The surface that the binder covers runs along one helix of the target, then onto the loop and strand that follow it. Its middle is greasy, its edges carry charges of both signs, and two binder helices lie across it. The target is a bacterial nucleotidyltransferase domain-containing protein, and the binder is an 82-residue minibinder. The structures and outcomes described here all come from computation, not measurement, and real binding may differ.

Target sequence: MDQREAIIIAQQYVDLVNQIYPVKQAFLFGSFAKGNSHLDSDIDIALVLDRSEDIMEKQIAMMKLRRNIDLRIEPHPFIVQDFQSSNPVAHEIMKYGIEIGKVAA
Starting design: SRPLNREERADKKQLVRMFRQHSAENNRALESGKISIRAARAAHEYIKRKARKRLAPLDPEVMREVLRELDRKFREAVRRRQ

On the target, the greasy middle is formed by Met56, Ile60 and Met63, with Leu71 at one end. Around it sit the acids Asp42, Asp54, Glu57 and Glu74 and the bases Lys64, Arg66 and Arg67. The binder's first helix reached this surface with residues from Arg6 to His22, and its second helix with Tyr46, Ile47, Lys50 and Arg54. The starting design was the first reference; a design that was predicted to do better replaced it.

The first design carried two mutations, arginine 6 to glutamate and tyrosine 46 to lysine. Together they were expected to help, and this design became the reference. Binder residue 6 lay against target Leu71 before and after. Tyr46 had hydrogen-bonded to target Asp54 and touched Met56; Lys46 kept only the Met56 contact, and binder Met18 and Phe19 lost theirs to Met56. The contact list therefore does not explain the gain. One possibility is that an acid at position 6 suits the arginine-rich end of the target better than another arginine did.

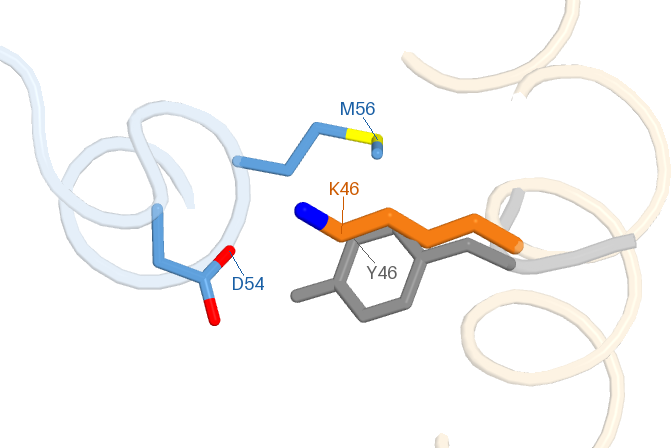
Tyrosine 46 to lysine on the binder, with the old side chain in gray, the new one in orange, and target residues Asp54 and Met56 in blue. Dashes in these pictures mark polar contacts in a single prediction; the text goes by what most predictions agree on, which may be fewer bonds.

The next design had isoleucine 47 to tryptophan, in the middle of the binder's second helix. It was expected to hurt badly, and the reference stayed. Ile47 had rested on target Met56, a compact greasy contact. With tryptophan there, the model could no longer settle on how the two proteins fit together. Tryptophan is also greasy, so its much greater bulk is the likelier problem.

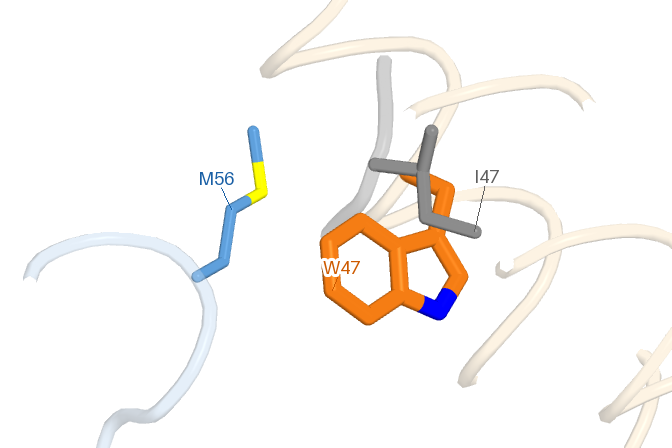
Isoleucine 47 to tryptophan on the binder, beside target residue Met56.

Four mutations came together in the following design: leucine 15 to alanine, arginine 17 to glutamate, methionine 18 to phenylalanine and arginine 54 to glutamine. The modelled interaction became far weaker, with no dependable placement of the binder, so the reference was kept. In the reference, Leu15 sat on target Ile60 and Met63, Met18 on Gln59 and Ile60, Arg17 paired with the acids Asp42 and Glu74, and Arg54 paired with Glu57. The set removed grease and charge pairing at once, and glutamate 17 would probably have been repelled by the acids that arginine had matched. No single mutation can be blamed.

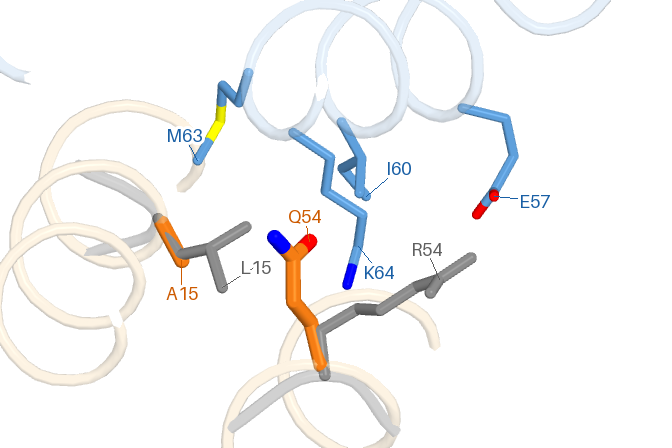
Arginine 54 to glutamine and leucine 15 to alanine, laid onto the reference's pose, with target residues Glu57, Ile60, Met63 and Lys64.

Glutamine 21 to arginine, on the first helix, was then modelled alone. It was expected to make almost no difference, and the reference was unchanged. Gln21 had only grazed target His76. Arg21 formed a salt bridge with Glu74 and a hydrogen bond to His76, yet these additions brought no predicted benefit. Perhaps holding a long, flexible side chain in place cost about as much as the new contacts returned.

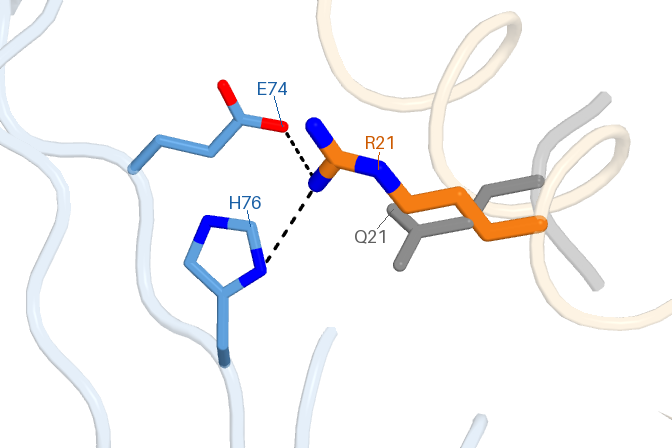
Glutamine 21 to arginine on the binder, with target residues Glu74 and His76.

Another design changed isoleucine 47 to valine. The prediction was level with the reference, which stayed in place. Val47 kept the contact with target Met56 that Ile47 had made. The two side chains are similar in shape and greasiness, and losing one carbon seems to have mattered little here.

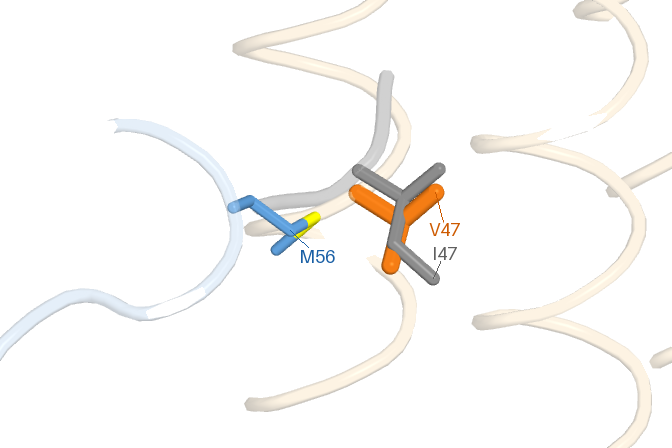
Isoleucine 47 to valine on the binder, beside target residue Met56.

Glutamine 14 to arginine came next, near the middle of the first helix. This mutation was expected to hurt severely, and the reference held. Gln14 had lain against target Met63, Arg66 and Glu74, and its side chain had hydrogen-bonded to the backbone of Ile73. The arginine version gave no reliable complex. A likely reason is that the new positive charge fell close to the target's own Arg66, and nearby Glu74 was not enough to make up for it.

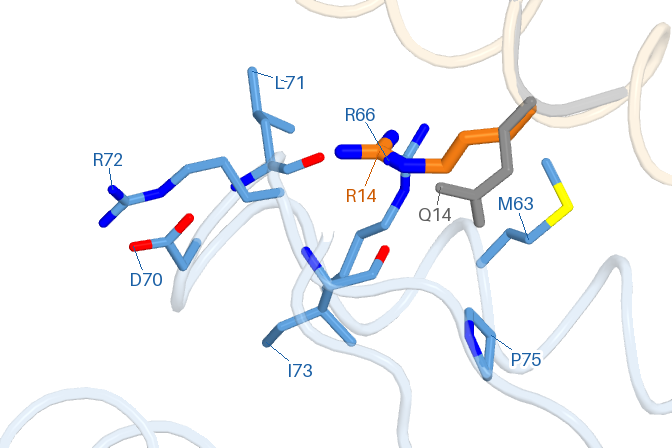
Glutamine 14 to arginine, laid onto the reference's pose, with target residues Met63, Arg66, Asp70, Leu71, Arg72, Ile73 and Pro75.

In the design after that, arginine 54 became isoleucine, toward the end of the second helix's contact region. The modelled interaction got weaker, and the reference did not change. Arg54 had paired with target Glu57 and rested on Ile60, although it also stood near the like-charged Lys64. Ile54 kept the Ile60 contact and removed the clash of charge, but it had nothing polar to offer Glu57. That loss probably outweighed the relief.

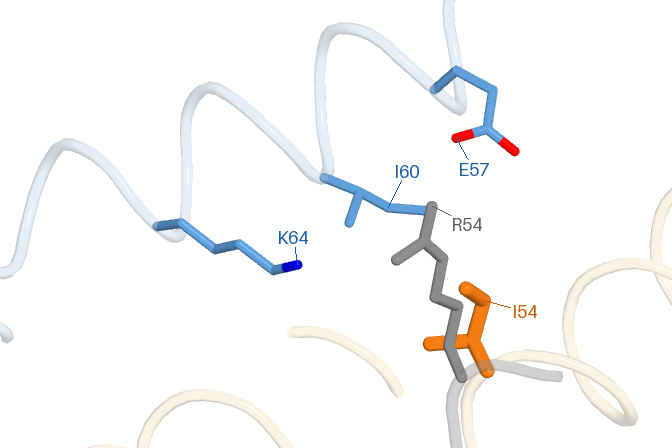
Arginine 54 to isoleucine on the binder, with target residues Glu57, Ile60 and Lys64.

Two phenylalanines were then introduced on the first helix, by glutamate 7 to phenylalanine and leucine 15 to phenylalanine. The pair was expected to hurt, and the reference was retained. Both new side chains touched the same target residues as the old ones: Arg67 and Leu71 for position 7, Ile60 and Met63 for position 15. The contacts alone do not account for the drop. The added bulk may have fitted poorly, at one position or both.

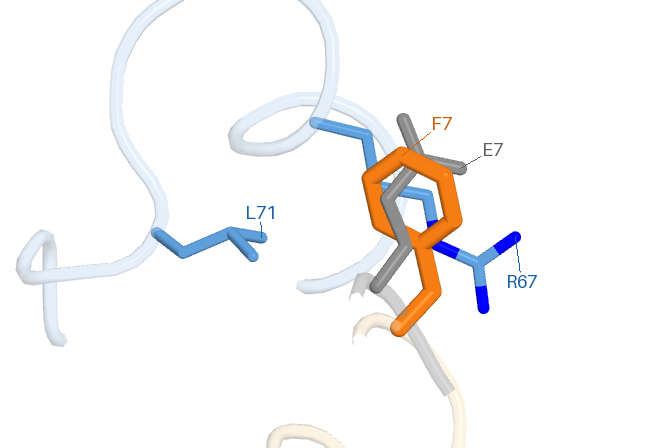
Glutamate 7 to phenylalanine on the binder, with target residues Arg67 and Leu71.

The following design paired alanine 10 to phenylalanine with glutamine 21 to histidine. It was predicted to be far worse, and the reference remained. In the reference, the backbone of Ala10 hydrogen-bonded to target Arg66. Phe10 lay on Leu71 and Arg72 instead, and that hydrogen bond was gone. His21 lost the slight touch on His76, while binder Phe19 regained contact with Met56. A large ring at position 10 may have kept the helix from sitting close, though the two mutations were not separated.

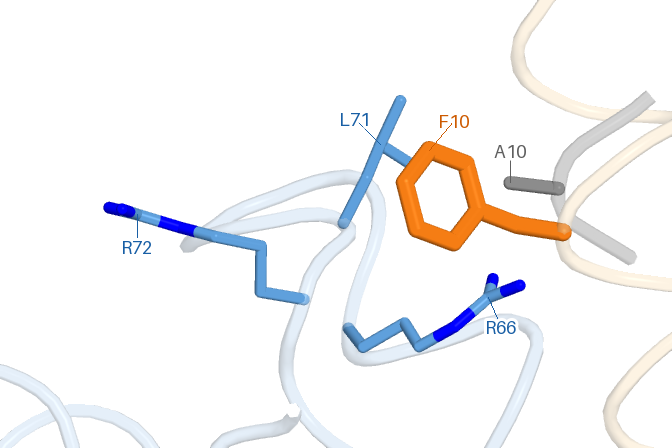
Alanine 10 to phenylalanine on the binder, with target residues Arg66, Leu71 and Arg72.

Histidine 22 to tyrosine, further along the first helix, was modelled by itself. It was expected to help, and this design became the new reference. His22 had rested on target Met56 and hydrogen-bonded to Gln59. Tyr22 did both and also reached Ile55. A larger aromatic ring that still carries a polar group plausibly suits a spot where greasy and polar residues lie side by side.

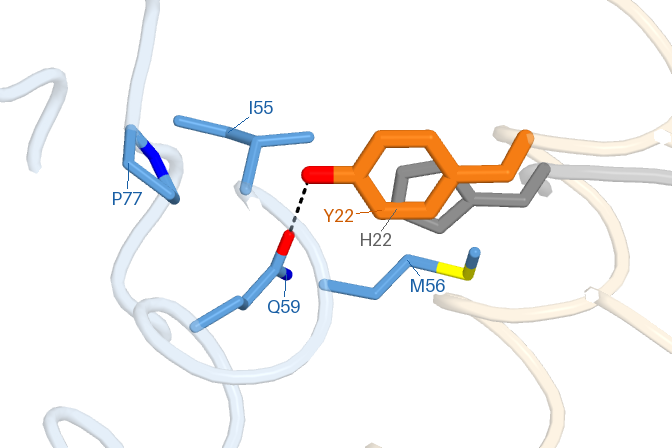
Histidine 22 to tyrosine on the binder, with target residues Ile55, Met56, Gln59 and Pro77.

A design with four mutations followed: glutamine 14 to asparagine, arginine 17 to glutamine, methionine 18 to glutamine and lysine 50 to histidine. The modelled interaction weakened drastically, leaving no trustworthy pose, and the reference stood. Before the change, Gln14 bonded to target Arg66 and to the backbone of Ile73, Arg17 paired with Asp42 and Glu74, Met18 covered Gln59 and Ile60, and Lys50 paired with Asp54 and Glu57. The set shortened one side chain, probably removed two positive charges facing acids, and put a polar group on greasy ground. Their shares cannot be told apart.

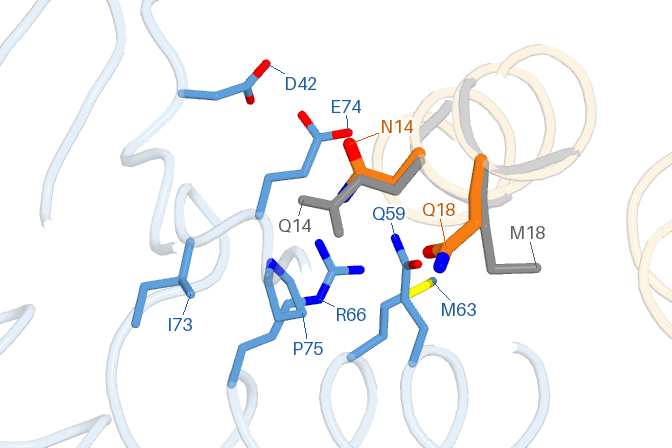
Glutamine 14 to asparagine and methionine 18 to glutamine, laid onto the reference's pose, with target residues Asp42, Gln59, Met63, Arg66, Ile73, Glu74 and Pro75.

Four other mutations were combined next: glutamine 14 to histidine, alanine 43 to tyrosine, arginine 54 to tyrosine and valine 66 to leucine. As a group they were expected to help, and the design became the reference. His14 gave up the bonds to target Arg66 and Ile73 but hydrogen-bonded to Gln59 and Glu74 and touched Pro75. Tyr43 gained a contact with Met56 where Ala43 had none. Tyr54 exchanged the salt bridge to Glu57 for a hydrogen bond, stayed on Ile60, and no longer set a positive charge near Lys64. Residue 66, on the third helix, met the target in neither version. The new aromatic side chains could plausibly account for the gain, but no one mutation can claim it.

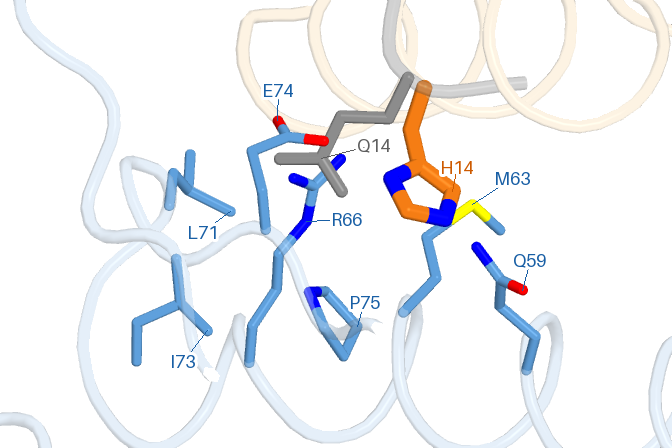
Glutamine 14 to histidine on the binder, with target residues Gln59, Met63, Arg66, Leu71, Ile73, Glu74 and Pro75.

The next design held aspartate 11 to glutamine, leucine 15 to alanine, phenylalanine 19 to tyrosine and lysine 46 to leucine. It was expected to hurt greatly; the binder's position became uncertain, and the reference was not replaced. Asp11 had paired with target Arg66 and Arg67, Leu15 had filled the space over Ile60 and Met63, and Lys46 had paired with Asp54 while touching Met56. Phe19 had made only a marginal contact with Met56. Losing charge and greasy bulk together is a reasonable explanation, without showing which loss counted most.

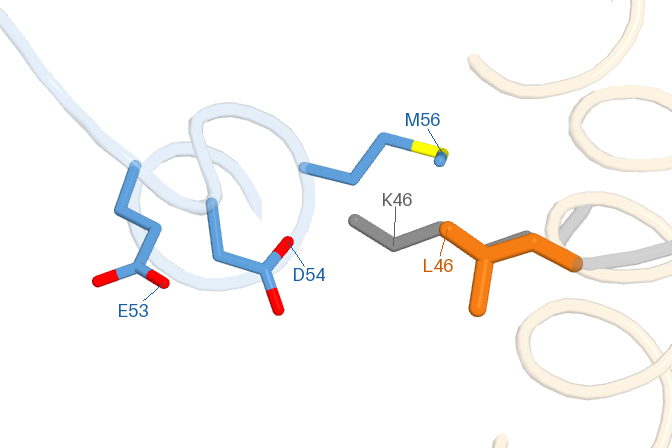
Lysine 46 to leucine, laid onto the reference's pose, with target residues Glu53, Asp54 and Met56.

Glutamate 6 to histidine, leucine 15 to phenylalanine, phenylalanine 19 to valine and tyrosine 43 to histidine made up another design. The prediction was much worse, and the reference stayed. His6 and Phe15 touched the same target residues as their predecessors, but Val19 and His43 lost their contacts with Met56. Binder His14 also turned from Gln59 toward Asp42 and Arg66. Thinner cover over Met56 may have contributed, though the four changes remain entangled.

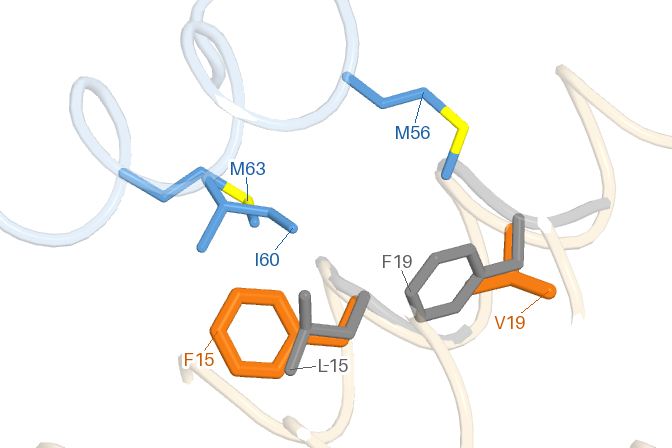
Leucine 15 to phenylalanine and phenylalanine 19 to valine on the binder, with target residues Met56, Ile60 and Met63.

Glutamate 7 to glutamine was modelled alone. It was expected to leave the interaction about as strong, and the reference was kept. Glu7 had touched target Arg67 and Leu71 and formed a salt bridge with Arg67. Gln7 kept both neighbors and lost only the charge pairing. That salt bridge seems to have contributed little, perhaps because Asp11 also serves Arg67.

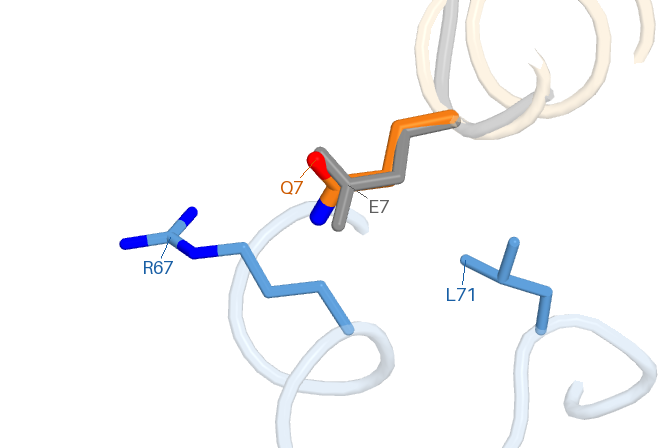
Glutamate 7 to glutamine on the binder, with target residues Arg67 and Leu71.

Glutamate 6 to aspartate and tyrosine 22 to aspartate were then put together. They were expected to hurt strongly, and the reference survived. Asp6, one carbon shorter, scarcely reached target Leu71. Asp22 kept some contact with Met56 but lost Ile55 and the hydrogen bond to Gln59. Replacing a broad ring with a small charged group on a largely greasy patch is a likely cause, although position 6 changed too.

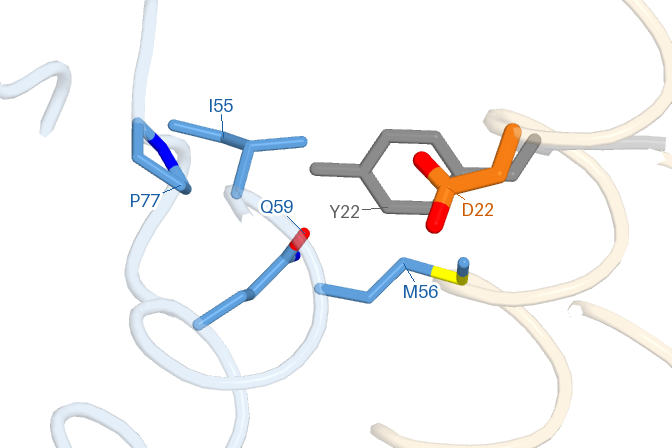
Tyrosine 22 to aspartate on the binder, with target residues Ile55, Met56, Gln59 and Pro77.

The design after it combined tyrosine 22 to lysine with tyrosine 54 to histidine. The modelled interaction was far weaker, and the reference remained as it was. Lys22 kept the hydrogen bond to target Gln59 but left Ile55 and Met56 uncovered. His54 still bonded to Glu57 and rested on Ile60, with less contact overall. The hydrogen bond at position 22 was evidently not sufficient in this pairing, and the lost aromatic cover may be why.

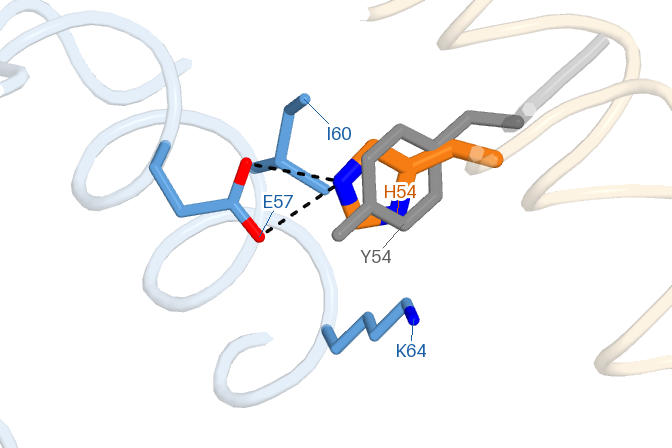
Tyrosine 54 to histidine on the binder, with target residues Glu57, Ile60 and Lys64.

Aspartate 11 to phenylalanine and tyrosine 22 to phenylalanine formed another pair. It was expected to hurt, and the reference did not move. Phe11 spread over target Ile60, Met63 and Lys64 but gave up the salt bridges to Arg66 and Arg67. Phe22 kept Ile55 and Met56 and lost the hydrogen bond to Gln59. Extra greasy contact apparently did not repay the polar partners left unmatched.

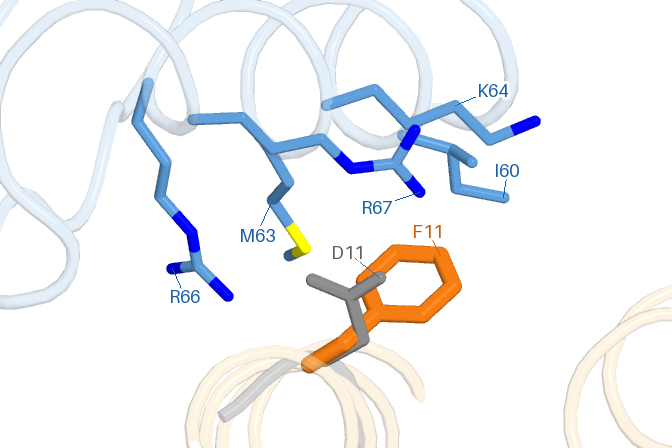
Aspartate 11 to phenylalanine on the binder, with target residues Ile60, Met63, Lys64, Arg66 and Arg67.

Lysine 46 to glutamine was modelled as a single change. It was predicted to be neutral, and the reference was left in place. Gln46 lost the salt bridge to target Asp54 but stayed on Met56, and binder Met18 touched Met56 again. The charge at position 46 may matter little because Lys50 also pairs with Asp54.

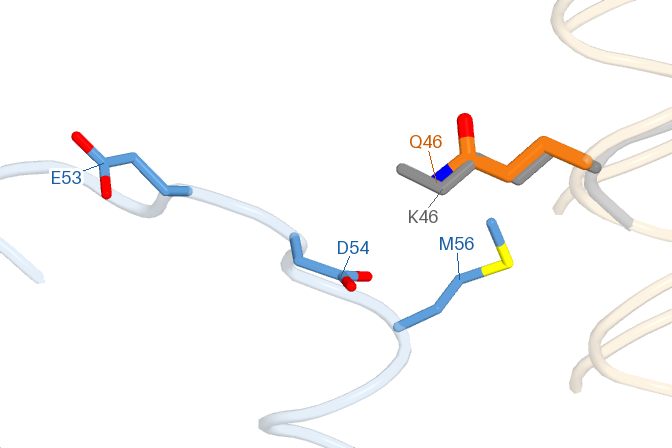
Lysine 46 to glutamine on the binder, with target residues Glu53, Asp54 and Met56.

The best design overall was therefore the one that brought in His14, Tyr43, Tyr54 and Leu66, on top of the earlier Glu6, Lys46 and Tyr22. It was predicted to be far better than the starting design, with a confidently modelled interface.

Best design: SRPLNEEERADKKHLVRMFRQYSAENNRALESGKISIRAARAYHEKIKRKARKYLAPLDPEVMRELLRELDRKFREAVRRRQ

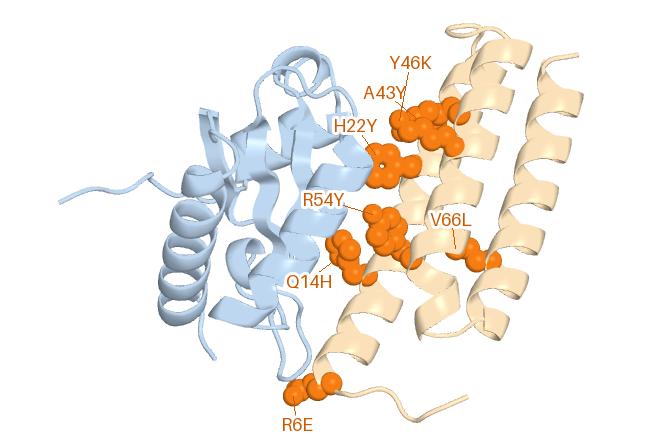
The whole complex of the best design, with the target in pale blue, the binder in pale orange, and the side chains that differ from the starting design as orange spheres.

Taken together, the predictions favor a binder that covers the target's greasy strip closely and answers the charges on either side. Over Met56, they favor a compact aliphatic residue at binder position 47, where isoleucine and valine did equally well and tryptophan did not fit. At position 22, tyrosine improved on histidine; aspartate, lysine and phenylalanine appeared only in weaker pairs, so the case for both its ring and its polar group is suggestive. Leucine 15 and methionine 18 belong over Ile60 and its neighbors, although their replacements were never tested alone.

For the charged edges, Asp11 faces Arg66 and Arg67, while Arg17 and Lys50 face the target's acids. Every design that altered one of these three was predicted to be worse, but always with other mutations present. Position 54 needs something that can satisfy Glu57 as well as touch Ile60: isoleucine alone was weaker than arginine, and tyrosine arrived in a group that gained. Position 14 favors a neutral or weakly basic polar side chain long enough to reach its partners, with arginine clearly disfavored.

Not every salt bridge is worth pursuing. Those gained at position 21 or lost at 7 and 46 changed little in the predictions. What to avoid is oversized side chains where the helices sit close, positive charge beside Arg66, and greasy replacements that leave the target's charged residues without a partner.